The site on the S1 motif domain of Archaeoglobus fulgidus translation initiation factor 2 subunit alpha posed a problem of mixed chemistry. Its strands and loops placed aromatic rings and a methionine among histidines and charged residues, so a binder had to cover nonpolar surface without leaving buried polar groups unpaired.

Target sequence: GEIVIGTVKRVLDFGAFVSLDEYEGREGMVHISEVASGWIKDIREHVKKGQKVICKVLDVNPKRGHIDLSIK

Starting 82-residue helical minibinder: SDEERLKTLINILRKILEALKEIKEEERDIYFYMYKPFLRYAREIAEAIERSKNKSEEVKRLIREVFRLIEEIERAIRELEQ

A model of the two together, with the target as the first chain:
Amino acid sequence: GEIVIGTVKRVLDFGAFVSLDEYEGREGMVHISEVASGWIKDIREHVKKGQKVICKVLDVNPKRGHIDLSIK
Amino acid sequence: SDEERLKTLINILRKILEALKEIKEEERDIYFYMYKPFLRYAREIAEAIERSKNKSEEVKRLIREVFRLIEEIERAIRELEQ
């Protein structure tokens, strides 16, 4: 559950890639189910490229480097 | 509505399938990591709607299309991982 500051780098229909401001070179992913409560019709109504977001770290896979994030 | 939710899922799944045709080798690890959880999410929604009663024939058709697309994407990912 660590709280980190991120910058949205790329928005997809099903999620977003977020760079971790405090950890240069590290990137996490926010799945569409973790962007907001309830059903999301269009993810772009909730997140935009360049947006600063406060994220909760859900999981870190040290072998693959994948970081799961939540912003809801 | 269930119909709207299923149509939205299908649209996204089709975009994933198209993206797989153009995916670069260096992008595979991160994109497959993102795609697989979405496939699980879509399957769960379709299965929940499938369990409801009094579904229209259109909703039944959309459920089958969701499952078909998920299977097609999973097959494509497996082939790319070889």

Every structure and binding outcome below was computed, and none was measured. Each step changed the incumbent, the best binder up to that point, and only improved variants were carried forward.

## Step 1: p.Met34Phe

Put simply, p.Met34Phe was predicted to make the binder hold the target less tightly. Met34, on binder helix 2, had nestled among target Phe14, Gly15, Phe17 and Met29, whereas the variant could not be placed with confidence. A rigid ring probably fitted this hydrophobic patch less well than a flexible chain. Met34 was retained.

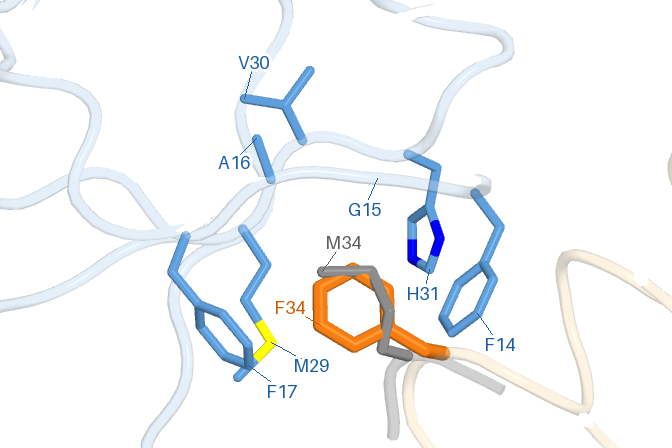
The p.Met34Phe change beside target Phe14, Gly15, Phe17 and Met29, with the old side chain gray, the new one orange and target residues blue. In every panel, a dashed line is a polar contact in that particular model; the discussion ignores those that don't recur across predictions.

## Step 2: p.Glu72Lys

With p.Glu72Lys in place, the binder roughly matched the incumbent in predicted binding. Neither side chain at this helix 3 position made steady contact with the target, which probably explained the tolerance of a charge reversal. Elsewhere, binder Tyr33 lost its packing against target Asp68 at no evident cost. The change was not kept.

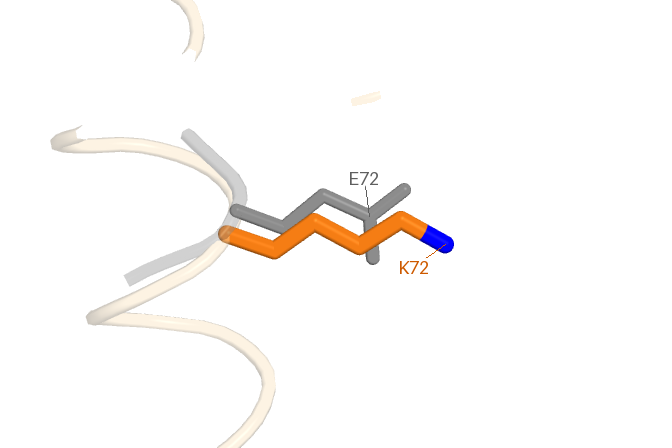
The p.Glu72Lys change, with no target residue near enough to be drawn.

## Step 3: p.Thr8Tyr + p.Tyr33Asn + p.Met34Leu

When p.Thr8Tyr + p.Tyr33Asn + p.Met34Leu was introduced, computed affinity slipped. Binder Thr8 had rested on target Trp39, binder Tyr33 had hydrogen-bonded to target Asp68, and binder Met34 had occupied the hydrophobic patch. No reliable bound arrangement emerged for the variant. The shorter asparagine may have fallen short of target Asp68, but no single change could be blamed, and all three were discarded.

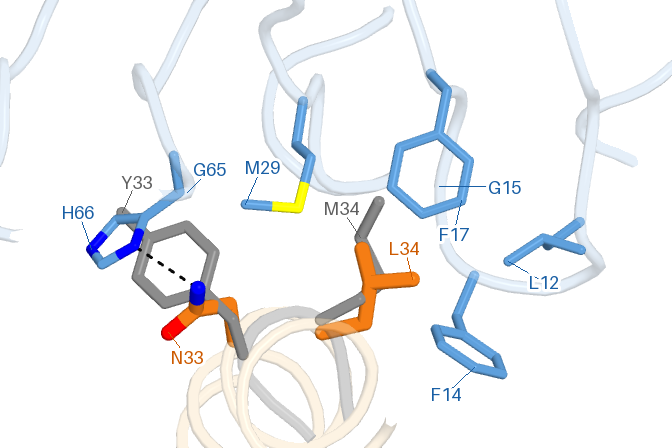
The p.Tyr33Asn + p.Met34Leu changes beside target Phe14, Phe17, Met29 and His66.

## Step 4: p.Phe38His

In the p.Phe38His variant, predicted recognition of the target was better. On binder helix 2, Phe38 had lain against target Phe14 and Ile32, with a backbone hydrogen bond to target His31. Histidine kept the contact with target Phe14 and both packed against and hydrogen-bonded to target His31, although binder Tyr41 lost touch with target Ile32. A polar ring plausibly suited this boundary between nonpolar and polar surface. The variant became the incumbent.

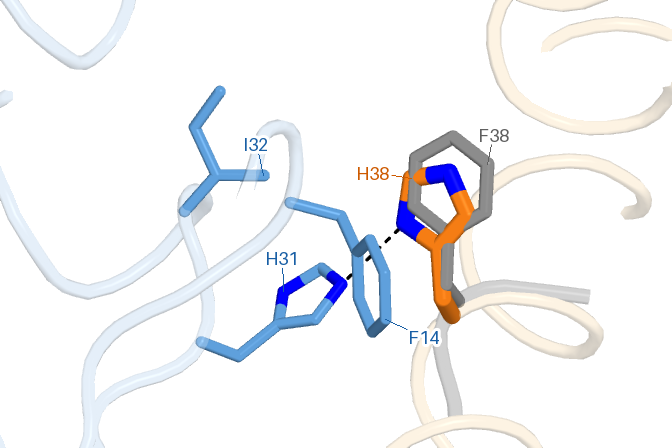
The p.Phe38His change beside target Phe14, His31 and Ile32.

## Step 5: p.His38Gln

Carrying p.His38Gln, the binder formed a modelled interaction far weaker than the incumbent's. Binder His38 had engaged target Phe14 and His31, but with glutamine the complex could not be modelled confidently. Glutamine offers hydrogen bonding without a ring, suggesting that polarity alone was insufficient here. His38 stayed.

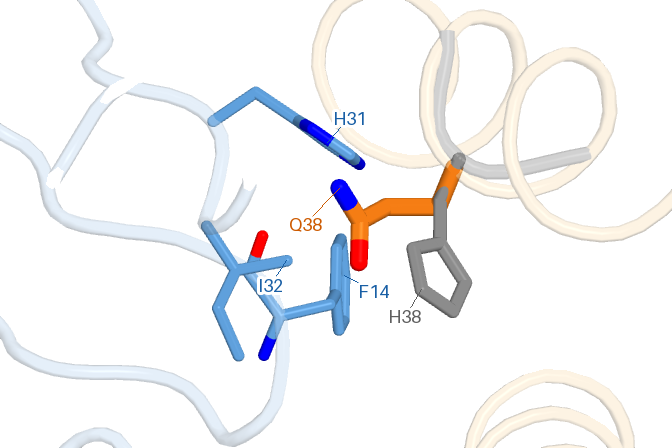
The p.His38Gln variant laid onto the earlier design's pose, beside target Phe14, His31 and Ile32.

## Step 6: p.Tyr33His

Taken alone, p.Tyr33His was expected to tighten binding relative to the incumbent. Tyr33, on binder helix 2, had touched target His66 and hydrogen-bonded to target Asp68. Histidine hydrogen-bonded to both and packed against target Met29 and His66, while binder Tyr41 regained contact with target Ile32. The compact ring, able to donate and accept hydrogen bonds, probably complemented these strand residues better. The change was carried forward.

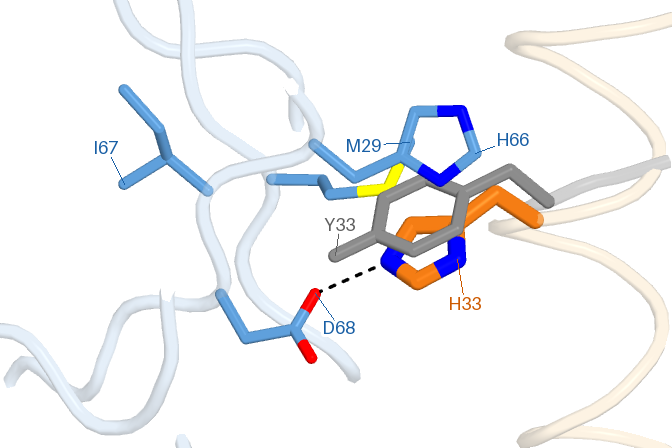
The p.Tyr33His change beside target Met29, His66 and Asp68.

## Step 7: p.Pro37Lys

The p.Pro37Lys change was predicted to make the binder grip the target more tightly. Binder Pro37 had only grazed target His31, whereas lysine lay against it and formed a salt bridge with target Asp68. Packing and charge pairing may both have helped, as may the removal of a helix-disrupting proline from helix 2. Lys37 joined the incumbent.

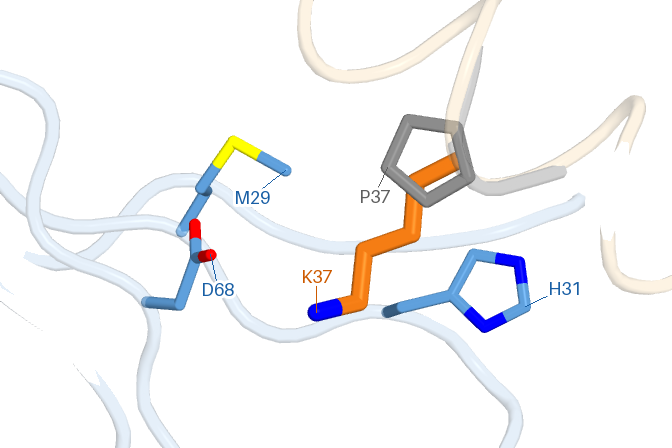
The p.Pro37Lys change beside target Met29, His31 and Asp68.

## Step 8: p.Ala19Ile

With p.Ala19Ile in place, computed binding was about level with the incumbent's. Neither residue at this helix 1 position consistently reached the target, so the added hydrophobic bulk apparently had no target surface to cover. Alanine was retained.

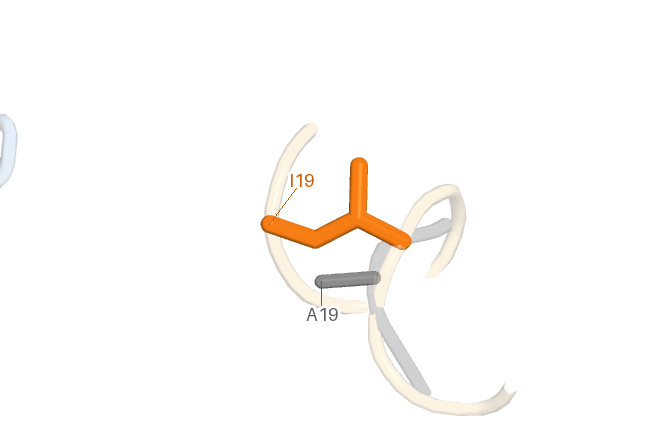
The p.Ala19Ile change, with no target residue close enough to appear.

## Step 9: p.Asp29Ala + p.Met34Gln + p.Tyr35Gln

When p.Asp29Ala + p.Met34Gln + p.Tyr35Gln was introduced, predicted affinity fell sharply. On binder helix 2, Asp29 had hydrogen-bonded to target His66, Met34 had filled the hydrophobic patch, and Tyr35 had leaned on target Phe14. The variant had no dependable placement. Polar amides facing nonpolar surface and a lost hydrogen bond were plausible causes, but could not be separated. The set was rejected.

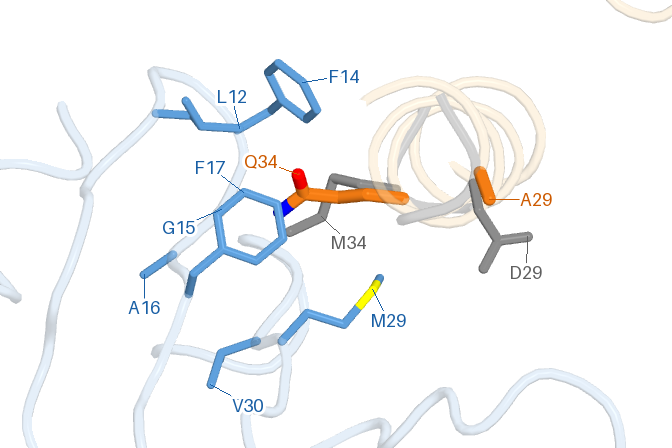
The p.Asp29Ala + p.Met34Gln changes, with the variant laid onto the earlier design's pose, beside target Phe14, Phe17 and Met29.

## Step 10: p.Tyr41Phe

In the p.Tyr41Phe variant, modelled recognition was essentially intact. Tyr41, on binder helix 2, had contacted target His31, Ile32, Ser33 and Trp39, and phenylalanine kept all but Ile32. The hydroxyl therefore appeared to contribute little. The incumbent stood.

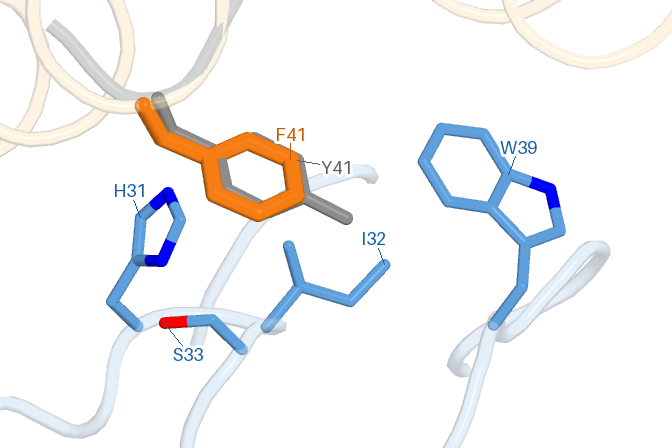
The p.Tyr41Phe change beside target His31, Ile32, Ser33 and Trp39.

## Step 11: p.Arg5Lys + p.Tyr31Met + p.Met34Leu

Carrying p.Arg5Lys + p.Tyr31Met + p.Met34Leu, the binder formed a predicted interaction stronger than the incumbent's. Binder Lys5 rested on target Trp39, as arginine had. Binder Met31 still touched target Phe17 but gave up tyrosine's hydrogen bond to target Arg10 and contact with target Leu12. Binder Leu34 covered target Phe14, Phe17 and Met29, but no longer Gly15.

These contacts did not explain the gain, and no change could be credited alone. Leucine was evidently acceptable at position 34 in this background, despite its presence in step 3. All three changes were carried forward.

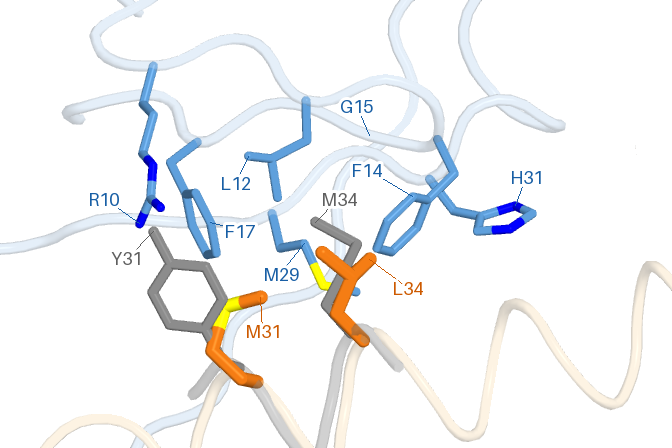
The p.Tyr31Met + p.Met34Leu changes beside target Arg10, Leu12, Phe14, Phe17 and Met29.

## Step 12: p.Thr8Leu

On its own, p.Thr8Leu was expected to leave binding about as tight as the incumbent's. Thr8, on binder helix 1, had touched target Trp39, and leucine also reached target Lys41. The extra contact with a flexible loop side chain apparently added little, and the change was not adopted.

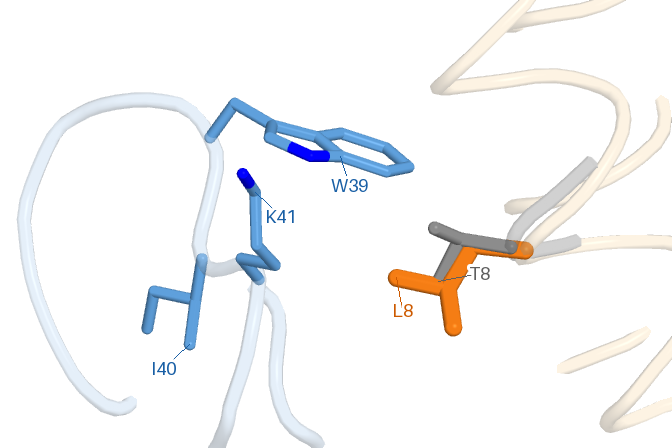
The p.Thr8Leu change beside target Trp39, Ile40 and Lys41.

## Step 13: p.Ile12Val

Put simply, p.Ile12Val left the binder's predicted hold much as before. Both side chains, on helix 1, lay against target Asp13 and Phe14, suggesting that the smaller branched residue sufficed to cover this loop. Isoleucine was kept.

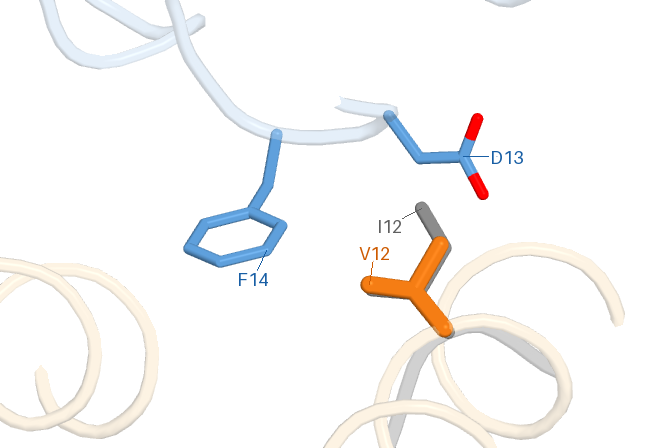
The p.Ile12Val change beside target Asp13 and Phe14.

## Step 14: p.His38Phe

With p.His38Phe in place, the binder fell far below the incumbent in computed binding. The restored phenylalanine still met target Phe14 but packed against target Ile32 instead of His31, to which it made only a backbone hydrogen bond. Target Met29 lost contact with binder His33 and gained it with binder Ile30. Together with steps 4 and 5, this implied that position 38 benefited from a ring and side-chain polarity combined. The reversion was rejected.

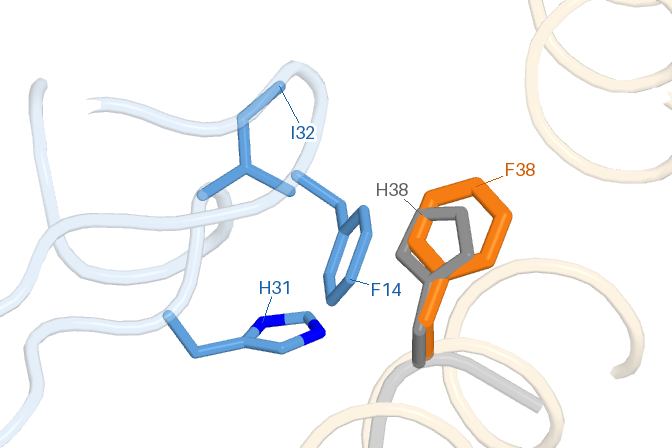
The p.His38Phe change beside target Phe14, His31 and Ile32.

## Step 15: p.Ile30Ser

When p.Ile30Ser was introduced, predicted affinity was largely preserved. Ile30, on binder helix 2, had touched target Phe17 and His66, whereas serine reached only Phe17. New contacts may have compensated: target His66 gained packing from binder Asp29 and a hydrogen bond from binder His33, while binder Met31 reached target Leu12. The incumbent was unchanged.

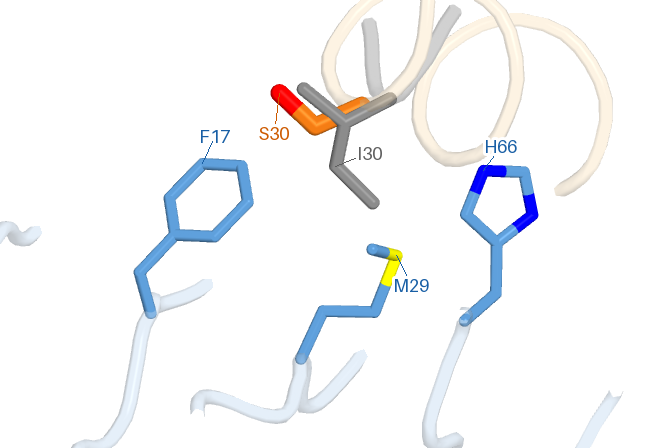
The p.Ile30Ser change beside target Phe17, Met29 and His66.

## Step 16: p.Lys5Arg + p.His33Tyr + p.His38Phe

In the p.Lys5Arg + p.His33Tyr + p.His38Phe variant, predicted recognition was far poorer. Binder Arg5 kept the contact with target Trp39, and binder Tyr33 kept those with target Met29, His66 and Asp68. Binder Phe38 again lost the packing against target His31. New contacts from binder Asp29, Ile30 and Tyr41 did not rescue the variant. Step 14 suggested that p.His38Phe could account for the decline, although the other reversions may have contributed. None was kept.

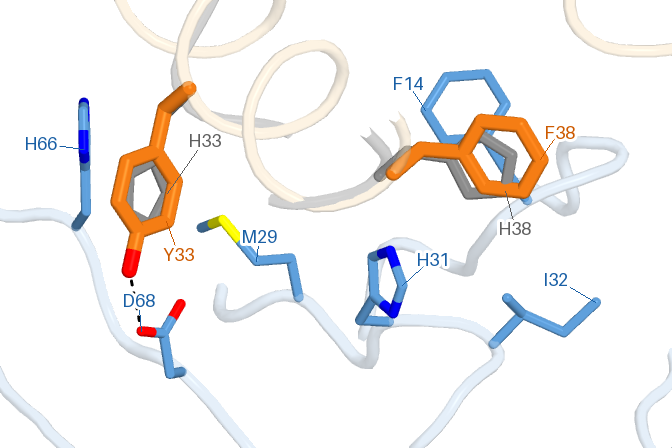
The p.His33Tyr + p.His38Phe changes beside target Phe14, Met29, His31, His66 and Asp68.

## Step 17: p.Lys5Phe

Carrying p.Lys5Phe, the binder formed a weaker modelled interaction than the incumbent did. Phenylalanine touched target Trp39 as lysine had, but its helix 1 neighbours Thr8 and Leu9 no longer did, and binder Tyr41 lost contact with target Ile32. The rigid ring may have disturbed packing that a flexible chain allowed. Lysine was retained.

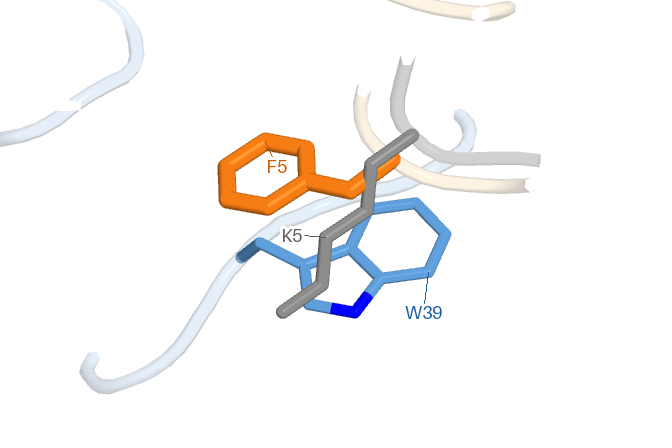
The p.Lys5Phe change beside target Trp39.

## Step 18: p.Glu4Asp

Taken alone, the p.Glu4Asp variant was expected to bind about as tightly as the incumbent. Glu4, on binder helix 1, had formed a salt bridge with target Lys41, while the shorter aspartate found no lasting partner. Binder Tyr41 gained contact with target Trp39. The peripheral charge pair was probably worth little, or its loss was offset. The change was not adopted.

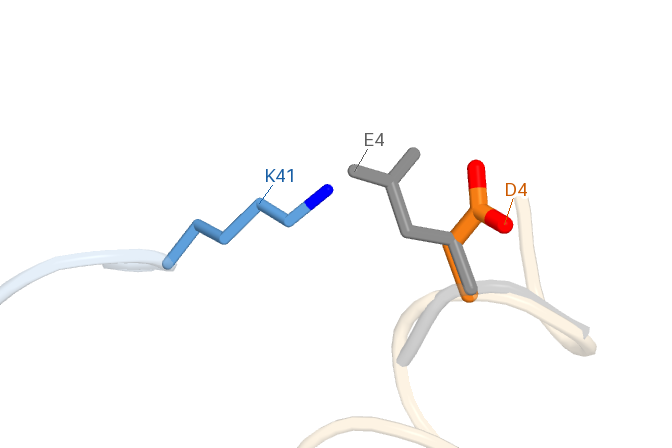
The p.Glu4Asp change beside target Lys41.

## The resulting design

The best design carried p.Arg5Lys + p.Tyr31Met + p.Tyr33His + p.Met34Leu + p.Pro37Lys + p.Phe38His. It was predicted to bind far better than the starting design, through a confidently modelled interface.

Final sequence: SDEEKLKTLINILRKILEALKEIKEEERDIMFHLYKKHLRYAREIAEAIERSKNKSEEVKRLIREVFRLIEEIERAIRELEQ

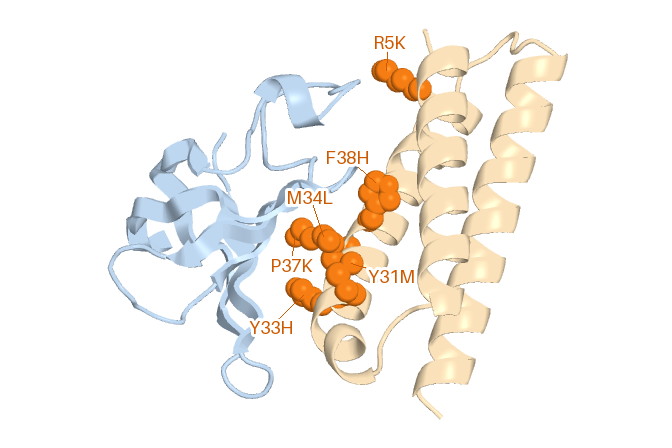
The whole final complex, with the target pale blue, the binder pale orange and side chains that differ from the start shown as orange spheres.

## What the predictions favoured

The predictions favoured a helix 2 with a nonpolar centre and polar flanks. At binder position 34, leucine or methionine suited target Phe14, Phe17 and Met29. Histidine was preferred at binder position 38, against target Phe14 and His31, and at position 33, against target His66 and Asp68. Lysine outperformed proline at binder position 37, where it packed against target His31, although its salt bridge was absent from the final model.

On binder helix 1, Lys5, Thr8 and Leu9 shared target Trp39, while Ile12 and Ile16 covered target Phe14. The substitutions tried at binder positions 4, 12, 19, 30, 41 and 72, and leucine at position 8, made little predicted difference. The predictions argued most strongly against phenylalanine or glutamine at binder position 38 and against the combined removal of Asp29 and introduction of glutamines at 34 and 35. They also disfavoured phenylalanine at positions 5 and 34, even though both faced aromatic target residues.